The starting design is a 65-residue, largely helical minibinder, modelled against a bacterial Ada DNA repair metal-binding domain-containing protein.

Target sequence: MPLQNRVTPDGVLIADPARGLLMGNRGILHDDTRRLGAALWRHTNWVACRLAFKDRRRPVMAPGRYTELFFLDEAVAFAAGHRPCAECRRDDYRRFTAAFREGTGLRPDNAAALDRVLHAARVVPRRRMQRTHEARLADLPDGVFLRRAPEGPPLLLTAGRLHPYAPAGYGAALPAPREDGLVTVLTPAPVVAALAAGYRPLLHPSLGAAGG

Starting binder sequence: NYLFFATKKDLEEFLEALFEAFGGDEKEFEKFLDGFFDFSSKKLSKSDIKFFKSYLKKLKKFKKN

Predicted complex (target, then binder):
């Protein structure tokens, strides 16, 4: 049975054999039998790291160690509230922070200050829920995850098309709708601003020729 | 526009969550805002900053009641 440590764009932890492109953690979320407890995080330094950076031979979800979280790609990691790791992805981290400052107009002094702003935008503190927000589809940049209906799949916006998320990769592209109404955005609003300022996230190759 | 939010409601919820992230400590939160305002005035309009400060005052009064 696959471990329950794959993260969806909604921030939900699911069991799936696919690992995706990136890894992170939010602290120790599992017990000695690799079962998740009730906590959704144990710290607020939520990073997205390269898979091989930490320990390629260490057992996943080992007792007393971080719960490794896997993301299909960076757009999923962003939607779940993670950001580039400043150690293994230093160039991406610098590009992300520059785009963050450009897009939001905020200038956090260090990674901890950045994470504090991101945390306010990614969780509902009293509800143990991932925060969403509303926006017009026409105003959203590439790389954003959104929903058009509560019961529908998370959709990645890229190259003017919507791609349904699945743990192993994206589904067939759909054209972006021409609606004037609001959609529910899963990607935290300050990260949307960074994407609008030109940060280009690492996207899973399942997007194919249209994955631009 | 309400900073980087499309709606006022989402901005207000964000500001409340940010204030709570400082433990409701007004002095520490104001120091954080002062750093942002000093450097980010090029990116934020005067009306955005005025709205932000006004909303924080409302939030403080509401939590006291």
């Amino acid at each position: 049975m696959p471990l329950q440590n794959r993260v969806t764009p909604d921030g939900v932890l699911i069991a799936d054999p696919a690992r995706g492109l990136l890894m992170g953690n939010r602290g120790i979320l599992h017990d000695d039998t690799r079962r998740l407890g009730a906590a959704l995080w144990r710290h607020t330094n939520w990073v997205a790291c390269r898979l091989a950076f930490k320990d390629r031979r260490r057992p996943v979800m080992a007792p007393g160690r971080y719960t490794e979280l896997f993301f299909l790609d960076e757009a999923v990691a962003f939607a779940a509230g993670h950001r580039p790791c400043a150690e293994c992805r230093r160039d991406d981290y610098r590009r992300f922070t520059a785009a963050f400052r450009e897009g939001t107009g905020l200038r956090p002094d260090n990674a901890a200050a950045l994470d504090r702003v991101l945390h306010a935008a990614r969780v509902v503190p009293r509800r143990r829920m991932q925060r969403t927000h509303e926006a017009r589809l026409a105003d959203l940049p590439d790389g954003v995850f959104l929903r058009r209906a509560p019961e529908g799949p998370p959709l990645l916006l890229t190259a003017g098309r919507l791609h349904p998320y699945a743990p192993a990769g994206y589904g067939a592209a759909l054209p972006a709708p021409r609606e004037d109404g609001l959609v529910t955005v899963l990607t935290p609003a300050p990260v949307v601003a960074a994407l609008a300022a030109g940060y280009r996230p690492l996207l899973h190759p399942s997007l194919g020729a249209a994955g631009g | 526009n309400y900073l980087f939010f499309a709606t006022k409601k989402d901005l207000e919820e964000f500001l409340e969550a940010l204030f709570e992230a400082f433990g409701g400590d007004e002095k520490e939160f104001e120091k954080f805002l002062d750093g942002f305002f000093d450097f980010s005035s090029k990116k934020l309009s005067k009306s955005d900053i005025k709205f932000f400060k006004s909303y924080l005052k409302k939030l403080k009064k509401f939590k006291k009641n």

Every structure and outcome here reflects a computed view of the interface, and none is a laboratory measurement.

The binder's first helix lies along a target helix, where binder Phe14, Ala17, Leu18, Ala21 and Phe22 together cover target Arg116, Val117, Ala120 and Ala121. Binder Glu13 forms a salt bridge with target Arg131, while binder Glu16 and Glu20 pair with target Arg126. In the binder's opening loop, Phe4 and Phe5 meet the surface around target Ala189. Phe36, in its third helix, rests on target Val117 and the target loop from Leu106 to Pro108. Each variant is compared with the parent, meaning the best design so far, and all mutations are in the binder.

## Variant 1: D10N

Asp10, in the binder's first helix, lies against target His133 and hydrogen bonds to the backbone of target Glu134. Changing it to asparagine gives a poorer predicted binder, and the starting design remains the parent. The variant cannot be placed reliably, so its contacts are unknown. The two side chains are similar in size, which suggests that the charged carboxylate matters.

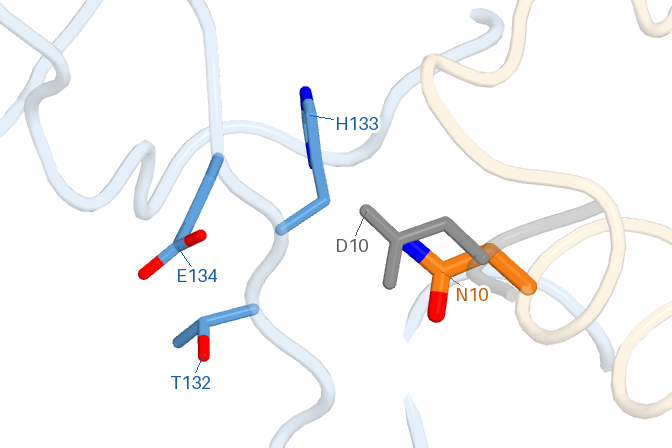
D10N beside target Thr132, His133 and Glu134, with the old side chain in gray, the new one in orange and target residues in blue. Each close-up shows one of several predicted models, with close polar atoms joined by dashes; the text goes by what most predictions agree on, which may be fewer bonds.

## Variant 2: A21E

Further along the same helix, binder Ala21 touches target Arg116. Glutamate here is favored by the calculation, and A21E joins the parent. The longer side chain keeps that contact and also reaches target His119. The added reach probably helps, and a negative charge suits an arginine neighbor, although no salt bridge is seen.

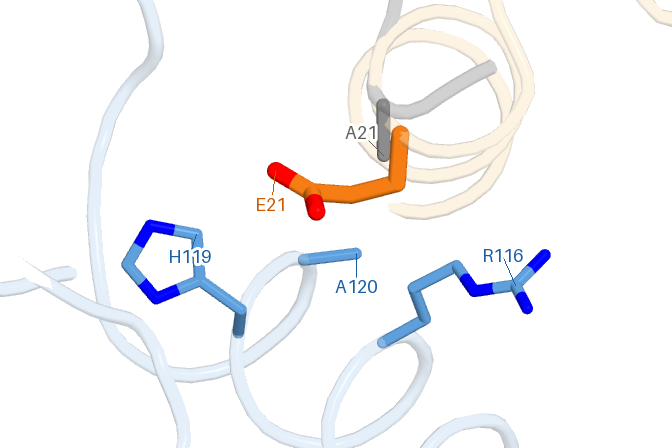
A21E with target Arg116, His119 and Ala120.

## Variant 3: L18M

Binder Leu18 sits against target Ala120, between the two facing helices. The predicted effect of methionine is negative, so leucine stays. No dependable binding arrangement emerges to explain this. Branched leucine may fill the space better than a longer, more flexible chain does.

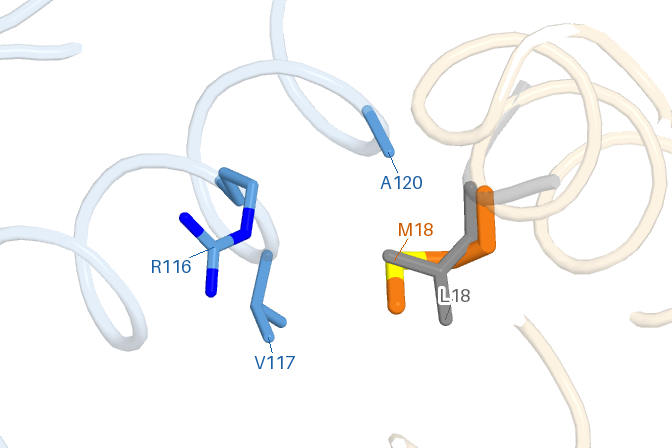
L18M with target Arg116, Val117 and Ala120.

## Variant 4: K8R

Lys8 belongs to the binder's first helix but makes no consistent contact with the target. Arginine leaves the prediction about the same and is not adopted. It also finds no lasting partner, as is plausible for a swap that preserves charge away from the interface.

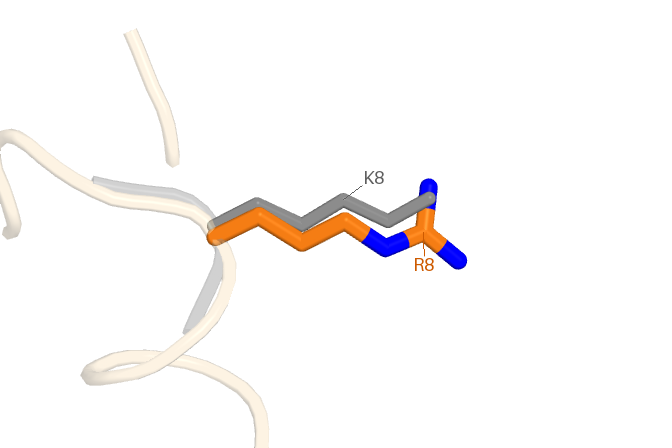
K8R, with no target residue near enough to be drawn.

## Variant 5: F36Y

In the current parent, Phe36 of the binder's third helix leans on target Leu106. Adding a hydroxyl to make tyrosine is neither favored nor disfavored by the calculation, and the parent stands. The new ring touches target Leu106, Arg107 and Pro108. This loop seems to accept either aromatic residue, with no evident benefit from the wider contact.

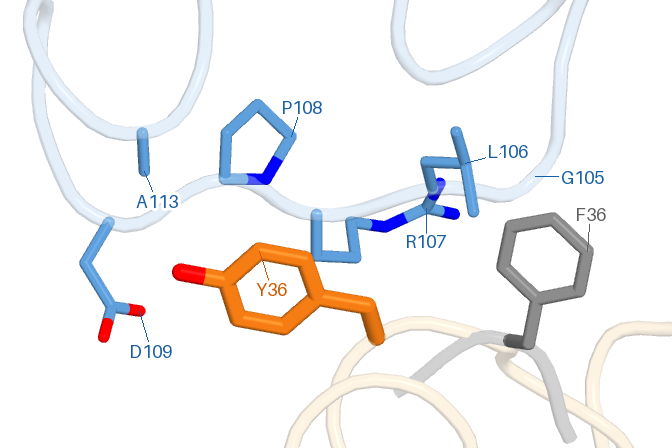
F36Y beside the target loop from Gly105 to Asp109 and target Ala113.

## Variant 6: D10E

This mutation lengthens binder Asp10, the partner of target His133 and the Glu134 backbone, by one methylene. The variant is predicted to bind more weakly and is set aside. Glutamate keeps the hydrogen bond but loses the His133 contact. Binder Ala6 also leaves target Ala135, though binder Phe32 gains target Ala113. Together with D10N, this suggests that the site needs both the charge and the short reach of aspartate.

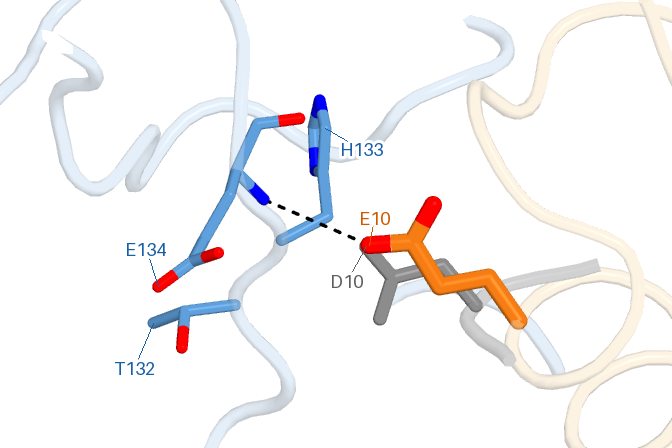
D10E with target Thr132, His133 and Glu134.

## Variant 7: E13Y

Glu13, in the binder's first helix, forms a salt bridge with target Arg131. With tyrosine in its place, predicted binding is essentially unchanged, so the parent keeps glutamate. The ring lies against Arg131, and binder Lys43 picks up target Gly103. Packing along the arginine may make up for the lost charge pair.

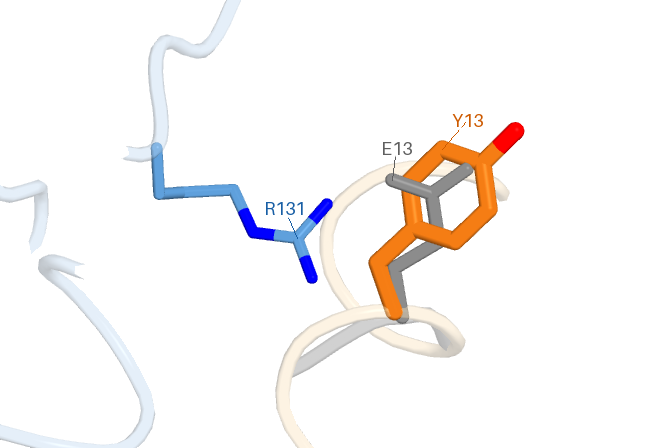
E13Y with target Arg131.

## Variant 8: E13M

Methionine replaces binder Glu13, offering target Arg131 a flexible nonpolar chain instead of an acid. The predicted effect is neutral, and the mutation is not carried forward. Binder Met13 rests on the arginine, while binder Leu44 gains contact with target Gly105. An aromatic ring is apparently unnecessary for replacing the salt bridge.

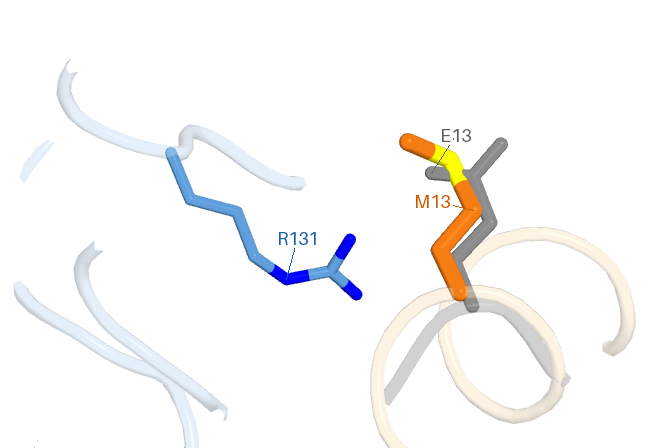
E13M with target Arg131.

## Variant 9: E13D

Aspartate retains the charge that binder Glu13 presents to target Arg131, on a shorter side chain. The calculation rates it about level with the parent, which is retained. Binder Asp13 only grazes the arginine, and binder Lys43 meets target Gly105. Since tyrosine, methionine and aspartate all pass, the simplest inference is that this position contributes little.

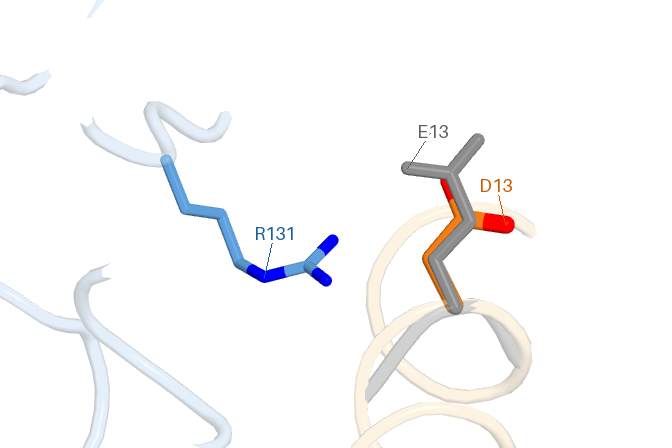
E13D with target Arg131.

## Variant 10: A17G

The methyl group of binder Ala17 nestles against target Ala120 and Pro125. Removing it is expected to hurt, and alanine stays. Glycine hardly reaches either residue. Binder Ala6 loses target Ala135, while binder Phe32 and Leu44 gain target Ala113 and Gly105, respectively. The likely costs are a small gap in the interface and glycine's tendency to destabilize a helix.

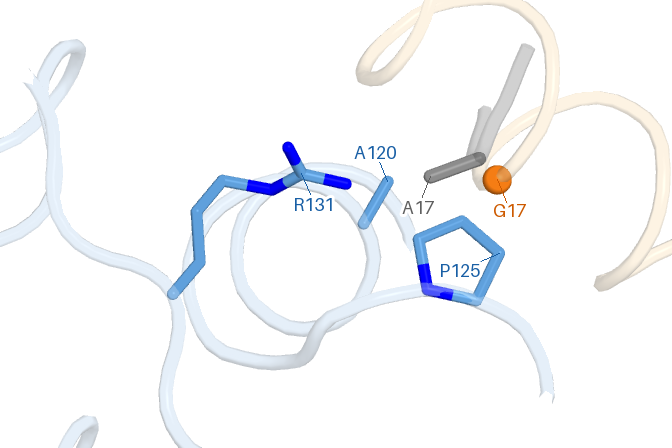
A17G with target Ala120, Pro125 and Arg131.

## Variant 11: F4S

From the binder's opening loop, Phe4 spans target Thr104, Leu106, Ala189 and Pro190. Serine is disfavored by the calculation and is dropped. It makes only glancing contact with target His133, and the binder shifts. Binder Tyr2 now meets target Gly103, Ala193 and Ala196, but binder Phe14, Ala17 and Glu20 lose target Val117, Pro125 and Arg126, respectively. The phenyl ring probably anchors the loop on a mostly nonpolar patch that a small polar residue cannot cover.

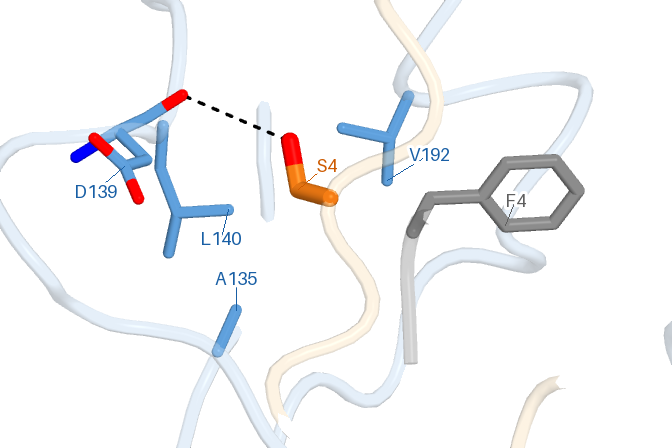
F4S, with the old binder laid onto the new pose, near target Ala135, Asp139, Leu140 and Val192.

## Variant 12: A17M

Methionine puts a long side chain where binder Ala17 meets target Ala120 and Pro125. This variant is a far poorer predicted binder, and the parent is unchanged. Its placement is too uncertain for contacts to be read, though crowding is a plausible cause. With glycine also disfavored, the space appears suited to about one methyl group.

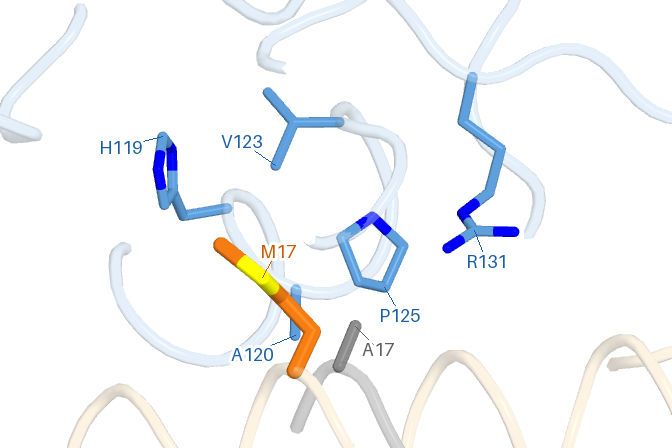
A17M with target His119, Ala120, Val123, Pro125 and Arg131.

## Variant 13: K63Q

Lys63, in the binder's fourth helix, lies near the like charge of target Arg126 in the starting design but has no persistent target contact in the parent. Glutamine is expected neither to help nor to hurt, and is not kept. It too lacks a regular partner, while binder Lys43 gains target Gly105. Any repulsion that the mutation relieves is probably minor.

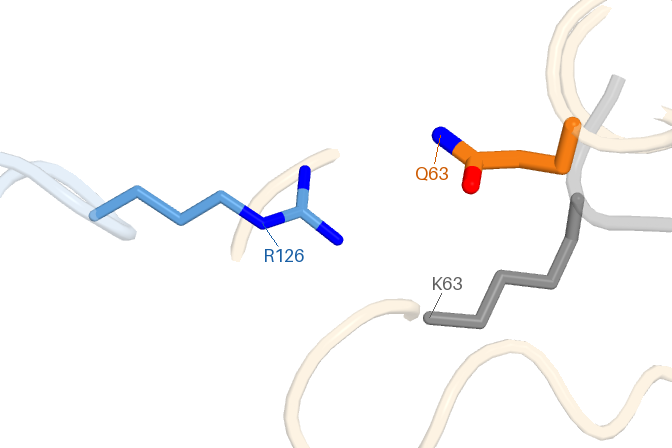
K63Q with target Arg126.

## Variant 14: G24Y

Binder Gly24 sits in the loop after the first helix, without sustained contact with the target. Tyrosine makes no clear difference to predicted binding, so glycine remains. The ring does not engage the target consistently either, and its bulk presumably lies too far away to matter.

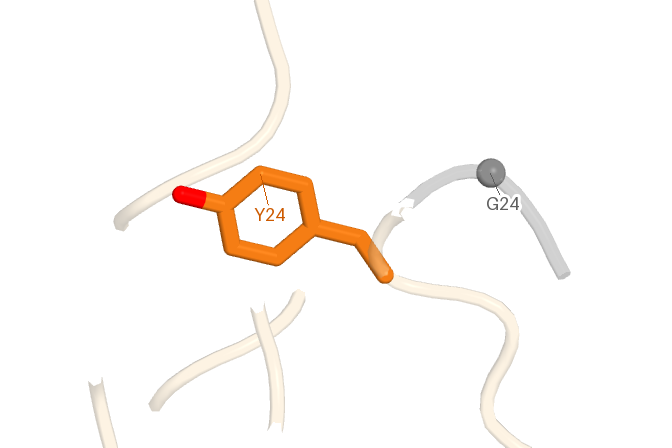
G24Y, with the old binder laid onto the new pose and no target residue close enough to be drawn.

## Variant 15: F32I

Phe32, in the binder's second helix, contacts target Val117. With isoleucine, the design is predicted to bind more tightly, and F32I joins A21E in the parent. Binder Ile32 keeps target Val117, adds target Leu106 and Pro108, and makes a backbone-to-backbone hydrogen bond with target Arg107.

The binder also shifts. Its Phe14 trades target Val117 for Leu106, which binder Phe4 releases. Binder Phe22 reaches target Val117, and binder Glu21 gains a backbone hydrogen bond to target Arg116. The smaller, branched side chain may let the main chain approach the target loop and the neighboring hydrophobic residues repack.

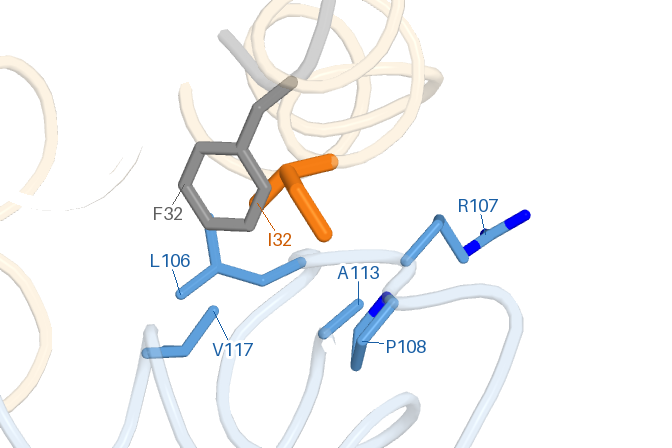
F32I with target Leu106, Arg107, Pro108, Ala113 and Val117.

## Variant 16: E12K

Glu12, in the binder's first helix, has no regular partner on the target, and lysine reverses its charge. The predicted effect is positive, so E12K is carried forward. Lysine has no regular partner either. Elsewhere, binder Asn1 gains a hydrogen bond to target Asp139. Binder Glu20 loses its salt bridge with target Arg126, binder Asp34 its contact with target Arg107, and binder Phe36 its backbone hydrogen bond with target Gly105. These contacts do not explain the gain. One possibility is that lysine eases repulsion within a glutamate-rich helix.

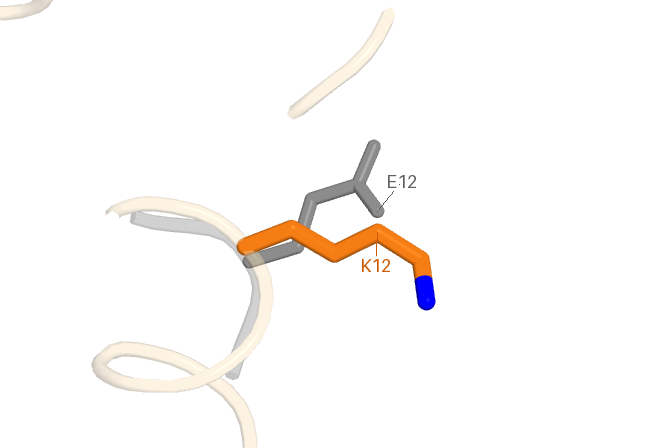
E12K, with no target residue near enough to be drawn.

## The resulting design

The best design overall combines E12K, A21E and F32I. It is a far better predicted binder than the starting design, and its interface is modelled with confidence.

Final binder sequence: NYLFFATKKDLKEFLEALFEEFGGDEKEFEKILDGFFDFSSKKLSKSDIKFFKSYLKKLKKFKKN

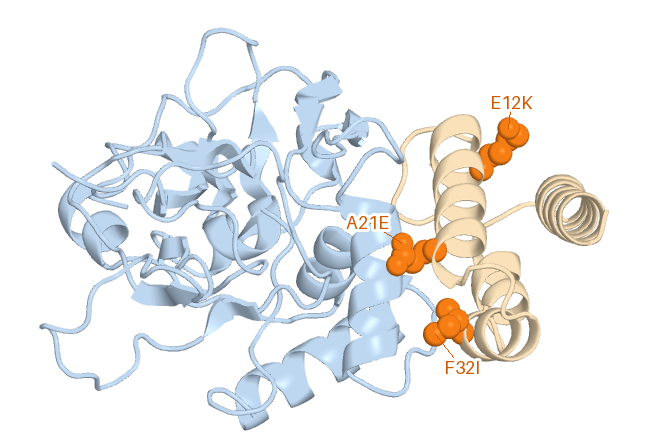
The whole final complex, with the target in pale blue, the binder in pale orange and side chains that differ from the start as orange spheres.

## What this target wants from a binder

The predictions favor hydrophobic coverage of neighboring target surfaces. Binder Phe4 supplies a large ring for target Thr104, Ala189, Pro190 and Ala193, with binder Phe5 alongside. Binder Phe14, Ala17, Leu18 and Phe22 cover the target helix from Arg116 to Ala121. Binder Ile32, Phe36 and Phe39 follow the target from Thr104 to Pro108. Of these, binder positions 5, 14, 22 and 39 are untested, so their roles rest on modelled contacts alone.

Size and shape appear to matter within this core. The calculation prefers alanine at binder position 17, leucine over methionine at 18 and isoleucine over phenylalanine at 32, while 36 accepts phenylalanine or tyrosine. Around the edge, it favors a short aspartate at 10 for the target Glu134 backbone and a glutamate at 21 that reaches target Arg116 and His119. Lysine at binder position 12 is also favored, for uncertain reasons. Binder Glu28 and Lys31 form salt bridges with target Arg116 and Asp109, respectively, but the tolerance at binder position 13 cautions against assuming that every salt bridge counts.

The mutations tried at binder positions 8, 13, 24 and 63 leave predicted binding about the same. The changes to avoid, according to the predictions, are replacing the ring at 4 with a small polar residue, neutralizing or lengthening the acid at 10, putting methionine at 18, and removing the methyl at 17 or, above all, replacing it with a long side chain.